# Antibody Fv design against a Marinomonas YqcC family protein

The binder covered a surface of a Marinomonas YqcC family protein where largely hydrophobic helical patches adjoined a more polar loop. All structures and effects on binding described here were computed, and none was measured in a laboratory.

Target: METYHKLADLLLELETVLRKMDLWEMEVPTKEDLLSQEPFCIDTLSFLQWLKFILLPNFKMMIEQSVPLPTQCNISPMAEEYFTGETWKHRQVNSIIQSIKDIDELLSSTDNV

Starting Fv: VH: QVQLVQSGAEVKKPGSSVKVSCKASGGTFSIYAVSWVRQAPGQGLEWMGWIISLYDLTNYAQKFQGRVIITADESSNTAYMELNSLKSEDTAVYYCAKDPNNRLLSFIQGNNRYFDIWGQGTMVTVSS VL: DIVLTQTPLSLPVSLGDQASISCRSSQSLVNSYGNNYLHWYLQKPGQSPKLLIYKASNRASGVPDRFSGSGSGTDFTLKISRVEAEDLGVYFCSQTLLRSPITFGAGTKLELK

Numbering is sequential along each chain. Binder residues are marked heavy or light, and all others belong to the target. Each round was built on and compared with the best design so far, and only improvements were carried forward.

## Heavy CDR3 and CDR2

In round 1, heavy Gly110Asn + Arg113Trp appeared detrimental to predicted binding. Heavy Arg113 had rested against target Gln37, and heavy Gly110 had grazed the same loop. The larger side chains may have crowded it, but the variant could not be placed reliably.

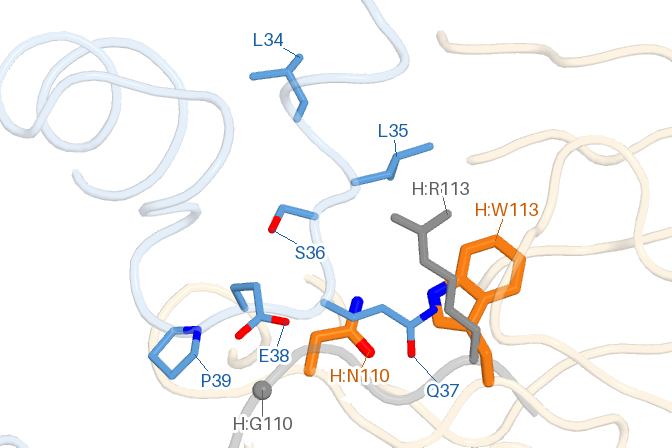
Heavy Gly110Asn + Arg113Trp near target Leu34 to Pro39, with old side chains gray, new ones orange and target residues blue. Here and below, any dashes link polar atoms that lie close in one sampled model; the text counts only contacts that most of the models share.

In round 2, heavy Leu57Met + Ser106Pro was predicted to make the Fv bind worse. Heavy Leu57 had lain against target Lys31 and Leu34, while heavy Ser106 had no stable partner. Proline might have distorted CDR3, though no dependable pose emerged to show it.

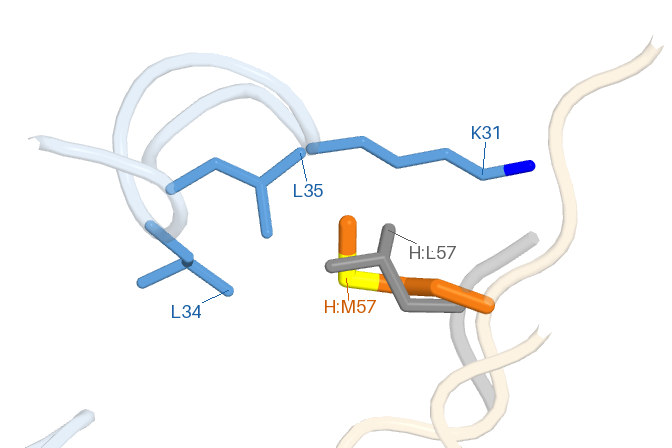
Heavy Leu57Met beside target Lys31, Leu34 and Leu35.

Under heavy Leu104Phe + Asn111Asp in round 3, the modelled interface became stronger, and both were kept. The pose shifted: heavy Leu104 had met target Asn58 and Phe59, whereas the phenylalanine met Leu34 and Ile54. Heavy residue 111 and light Thr96 lost their hydrogen bonds to Gln37, but heavy Asn102 gained one to Asn58, heavy Ile31 reached Met62 and heavy Leu105 reached Phe59. The ring plausibly suited this hydrophobic surface, although its effect was not isolated.

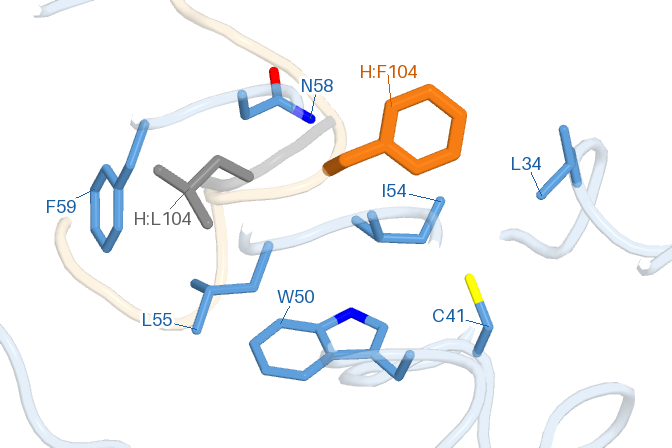
Heavy Leu104Phe among target Leu34, Ile54, Asn58 and Phe59.

For round 4, our model estimated that heavy Leu57Trp + Thr58Val greatly diminished binding. Heavy Leu57 had fitted against target Lys31, Leu34 and Leu35, with heavy Thr58 just brushing Leu35. Tryptophan may have been too bulky there, but the new pose was uncertain.

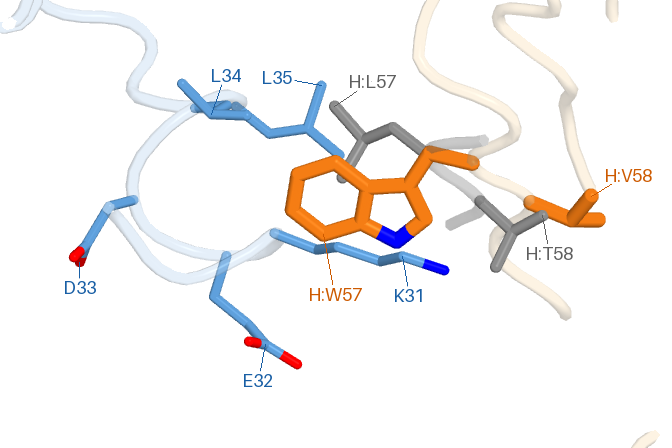
Heavy Leu57Trp + Thr58Val alongside target Lys31 to Leu35.

## Heavy CDR1 and the target methionines

In round 5, heavy Ile31His + Trp50Leu appeared harmful to predicted binding. Heavy Ile31 had touched target Met61 and Met62, but histidine kept only Met61. Heavy Trp50 had covered Leu35, which the smaller leucine hardly reached. The pose moved and heavy Asn102 lost its bond to Asn58, losses that new contacts elsewhere apparently did not offset.

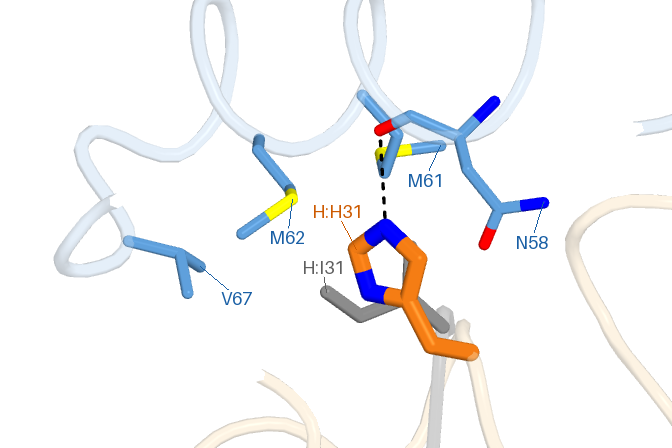
Heavy Ile31His near target Met61 and Met62.

In round 6, heavy Ile31Tyr + Arg103His was predicted to make the Fv bind far worse. Heavy Arg103 had only skimmed target Leu34 to Gln37, while heavy Ile31 had supplied a compact nonpolar partner for the methionines. Without a reliable pose, neither replacement could be singled out.

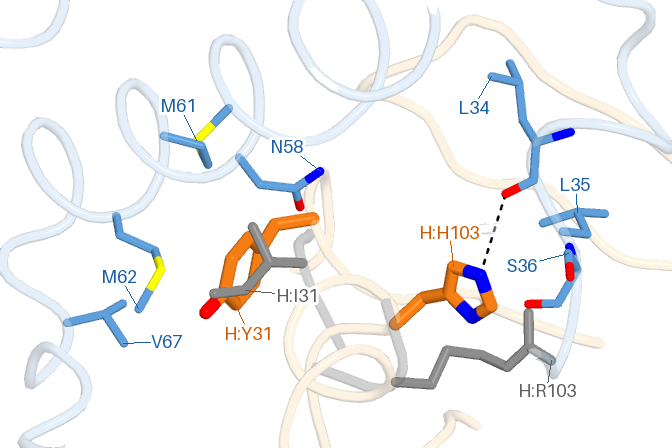
Heavy Ile31Tyr + Arg103His with target Leu34 to Ser36, Met61 and Met62.

Under heavy Ile31Gly + Phe107Gln in round 7, the modelled interface became far weaker. Glycine removed the side chain facing the methionines, and glutamine replaced a ring that had contacted target Phe40, Trp50 and Ile75. Losing both hydrophobic contacts may have been too costly, though the new geometry remained unresolved.

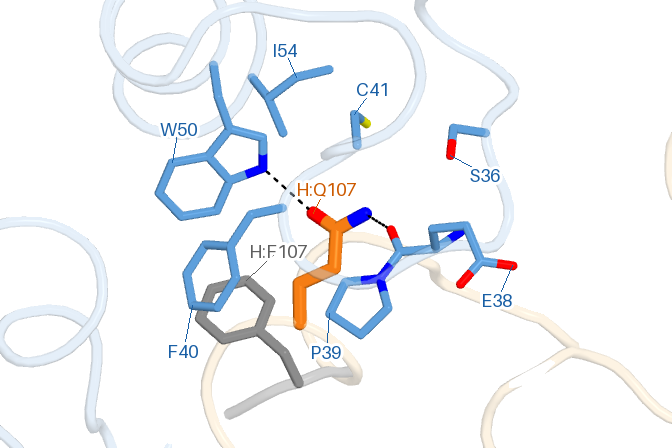
Heavy Phe107Gln near target Pro39, Phe40 and Trp50.

## Heavy CDR3 around target Phe40 and Trp50

For round 8, our model estimated that heavy Phe107Asn + Phe115Glu boosted binding, and both were carried forward. Heavy Asn107 traded the ring's hydrophobic contacts for contact with target Pro39 and a hydrogen bond to the Phe40 backbone, a natural partner for a short amide. Heavy Phe104 gained Trp50 and Leu55, while heavy Leu105 left Phe59. Heavy residue 115 had no lasting target contact in either form, so any contribution from it was unexplained.

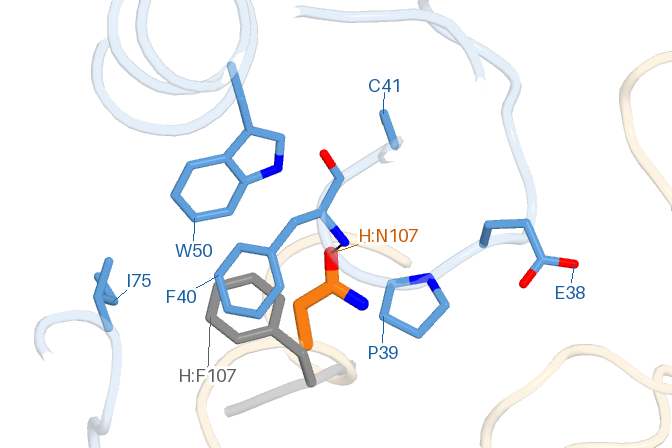
Heavy Phe107Asn with target Pro39, Phe40, Trp50 and Ile75.

In round 9, heavy Thr28Gln + Asn107Ile appeared detrimental to computed binding. Isoleucine lay against target Pro39 and Phe40, but its side chain could not replace the amide's hydrogen bond. Heavy residue 28 lost Gln65, and the pose shifted, separating heavy Ile31 from Met62 and breaking the bond from heavy Asn102 to Asn58.

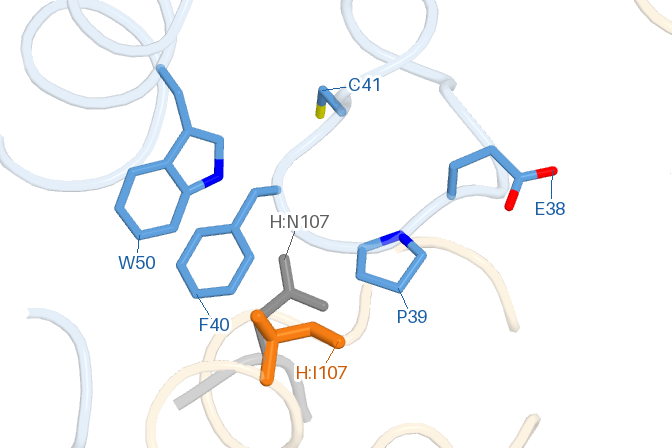
Heavy Asn107Ile beside target Pro39 and Phe40.

In round 10, heavy Phe104Leu + light Leu97Lys was predicted to make the Fv bind worse. Leucine retained most of the ring's partners but lost target Ile54, and heavy Ile108 lost Trp50 and Asn74. Light Leu97 had leaned on Gln37, which lysine only grazed. Poorer filling of the hydrophobic patch would agree with round 3, but either replacement could have contributed.

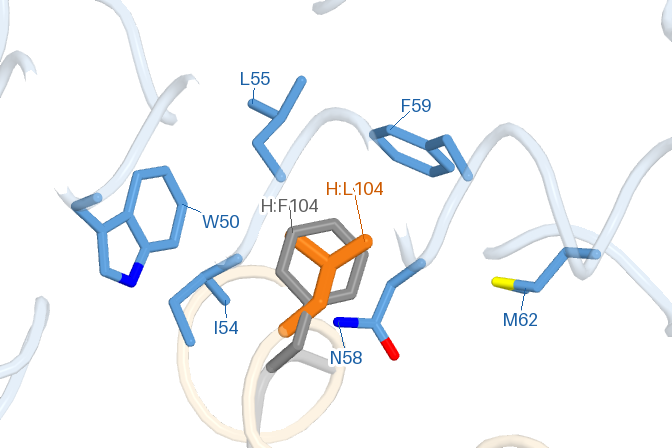
Heavy Phe104Leu among target Trp50, Ile54, Leu55 and Phe59.

## The target Gln37 loop and the interface rim

Under light Tyr37Trp + Leu97Ile in round 11, the modelled interface became neither clearly stronger nor weaker, and the pair was not kept. Tryptophan preserved the tyrosine's contact with target Gln37, suggesting that either ring could serve. The contact from light residue 97 to Gln37 loosened at little apparent cost.

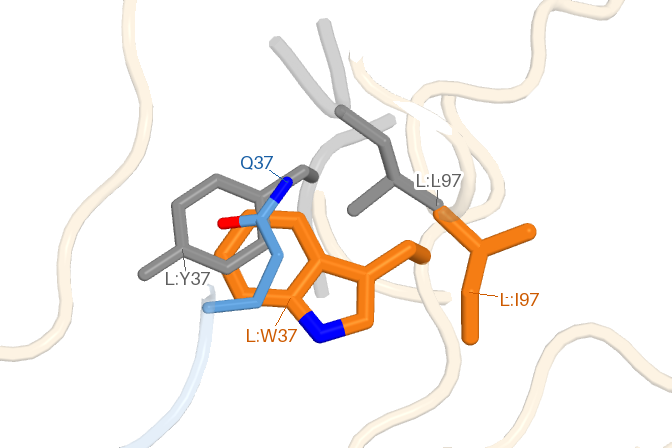
Light Tyr37Trp + Leu97Ile around target Gln37.

For round 12, our model estimated that heavy Leu57Met + Asn107Gln diminished binding. Methionine kept target Lys31 but lost Leu35. The longer amide exchanged the Phe40 backbone bond for bonds to the Glu38 backbone and Trp50, while light Leu97 and light Arg99 lost contacts. The new hydrogen bonds seemingly did not compensate.

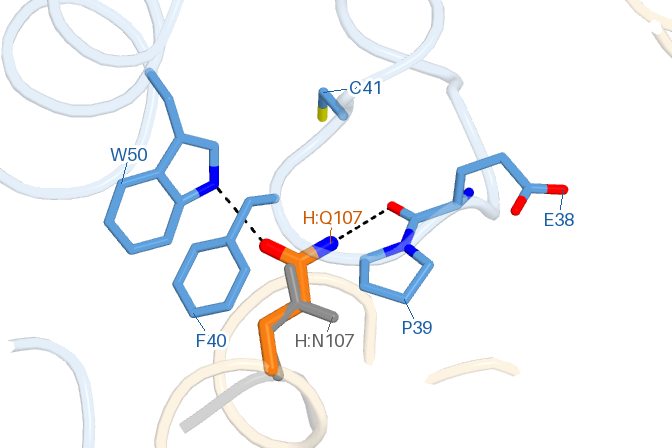
Heavy Asn107Gln near target Glu38, Phe40 and Trp50.

In round 13, light Ser32Arg + Leu97Phe appeared unfavorable for predicted binding. Light Ser32 had hydrogen-bonded to target Glu38 and light Leu97 had touched Gln37, but neither larger successor held a contact. Arginine formed no salt bridge with Glu38, suggesting that fit mattered more than charge.

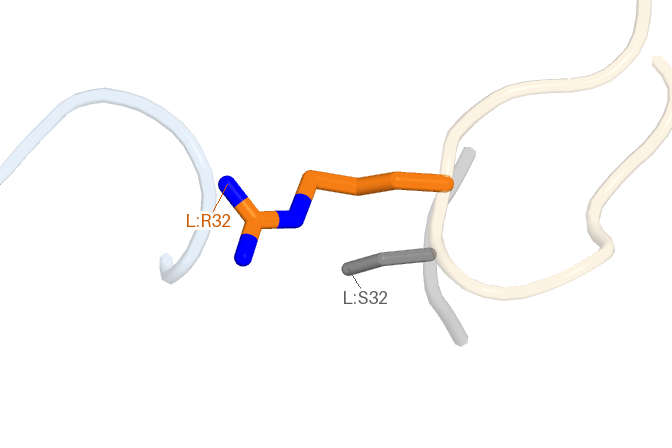
Light Ser32Arg, with the old binder overlaid on the new pose and no target residue near enough to draw.

In round 14, heavy Thr28Ser + Gln109Asn was predicted to leave binding about the same, and the pair was dropped. Serine stayed against target Gln65 and gained a hydrogen bond to it, and heavy Ser30 gained one too. Shortening heavy residue 109 cost its close contact with Pro70 and Gln72, so gains and losses may have cancelled.

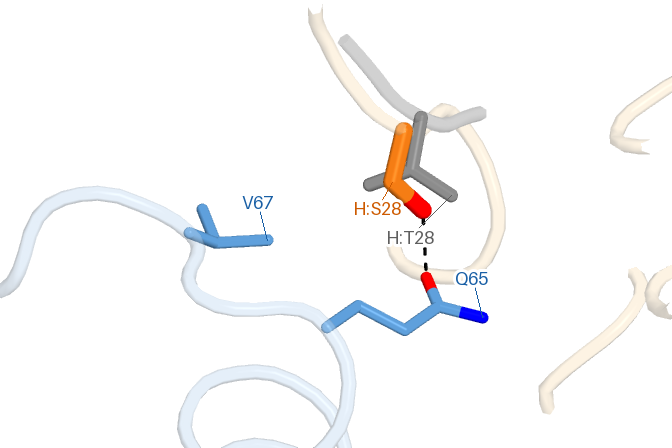
Heavy Thr28Ser beside target Gln65 and Val67.

Under heavy Ile52Gly + light Tyr37Trp in round 15, the modelled interface became far weaker. Heavy residue 52 lost its slight touch on target Leu35, light residue 37 left Gln37, and heavy Tyr55 lost its bond to Asn58. Since the same tryptophan was tolerated in round 11, glycine was the likelier cause, perhaps by loosening heavy CDR2.

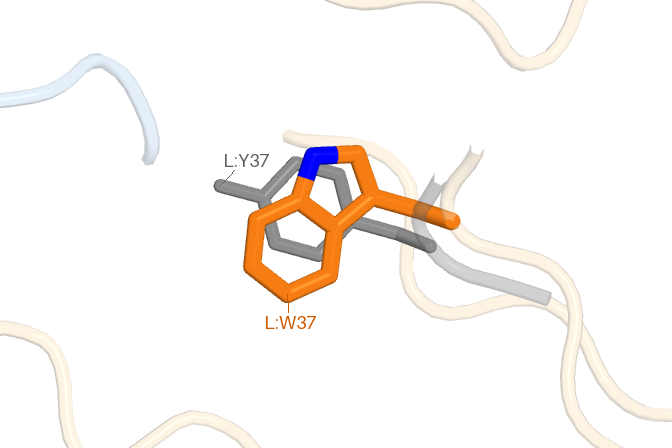
Light Tyr37Trp, with the old binder superimposed on the new pose and no target residue within drawing range.

For round 16, our model estimated that heavy Arg103Gln + Asp111Asn boosted binding, and both were kept. Arginine had bonded to target Gln37, whereas glutamine bonded to the Leu34 and Ser36 backbone and rested on Leu35. The restored heavy Asn111 made a backbone hydrogen bond to Thr71, where aspartate had lacked a partner. Heavy Phe104 reached Met62, and heavy Asn107 moved its side-chain bond from the Phe40 backbone to that of Ser36. Neutral amides seemed well matched to this exposed backbone.

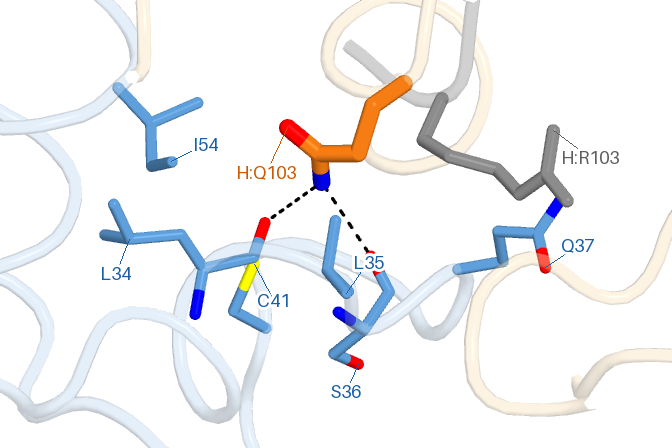
Heavy Arg103Gln alongside target Leu34 to Gln37.

## The whole interface

The best design came from round 16 and was predicted to bind far better than the start. Its net replacements were heavy Arg103Gln + Leu104Phe + Phe107Asn + Phe115Glu.

Final Fv: VH: QVQLVQSGAEVKKPGSSVKVSCKASGGTFSIYAVSWVRQAPGQGLEWMGWIISLYDLTNYAQKFQGRVIITADESSNTAYMELNSLKSEDTAVYYCAKDPNNQFLSNIQGNNRYEDIWGQGTMVTVSS VL: DIVLTQTPLSLPVSLGDQASISCRSSQSLVNSYGNNYLHWYLQKPGQSPKLLIYKASNRASGVPDRFSGSGSGTDFTLKISRVEAEDLGVYFCSQTLLRSPITFGAGTKLELK

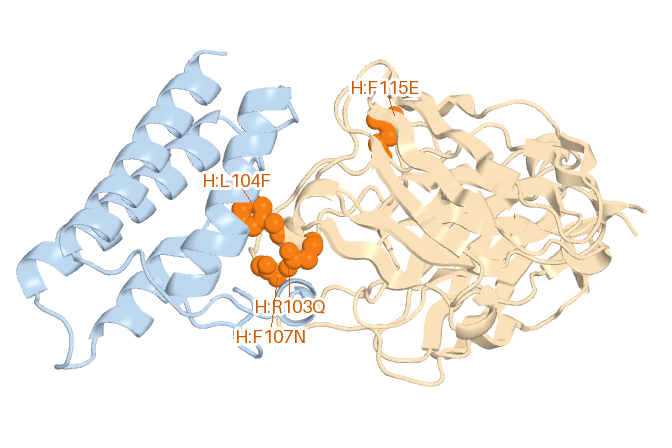
The final complex, with the target pale blue, the binder pale orange and side chains that differ from the start as orange spheres.

Because replacements came in pairs, preferences at single positions remained inferences. The predictions favored an aromatic ring at heavy 104 against target Trp50, Ile54, Leu55 and Phe59, flanked by neutral amides that bonded to the target backbone: glutamine at heavy 103 and asparagine at heavy 107. They also favored keeping nonpolar heavy Ile31 on the methionines, heavy Trp50 and heavy Leu57 on Leu35, small polar light Ser32 at Glu38, and a ring at light 37 against Gln37.

The predictions argued against glycine at heavy 31 or 52, histidine or tyrosine at heavy 31, methionine or tryptophan at heavy 57, isoleucine or glutamine at heavy 107, and bulky or positively charged replacements at light 32 and 97.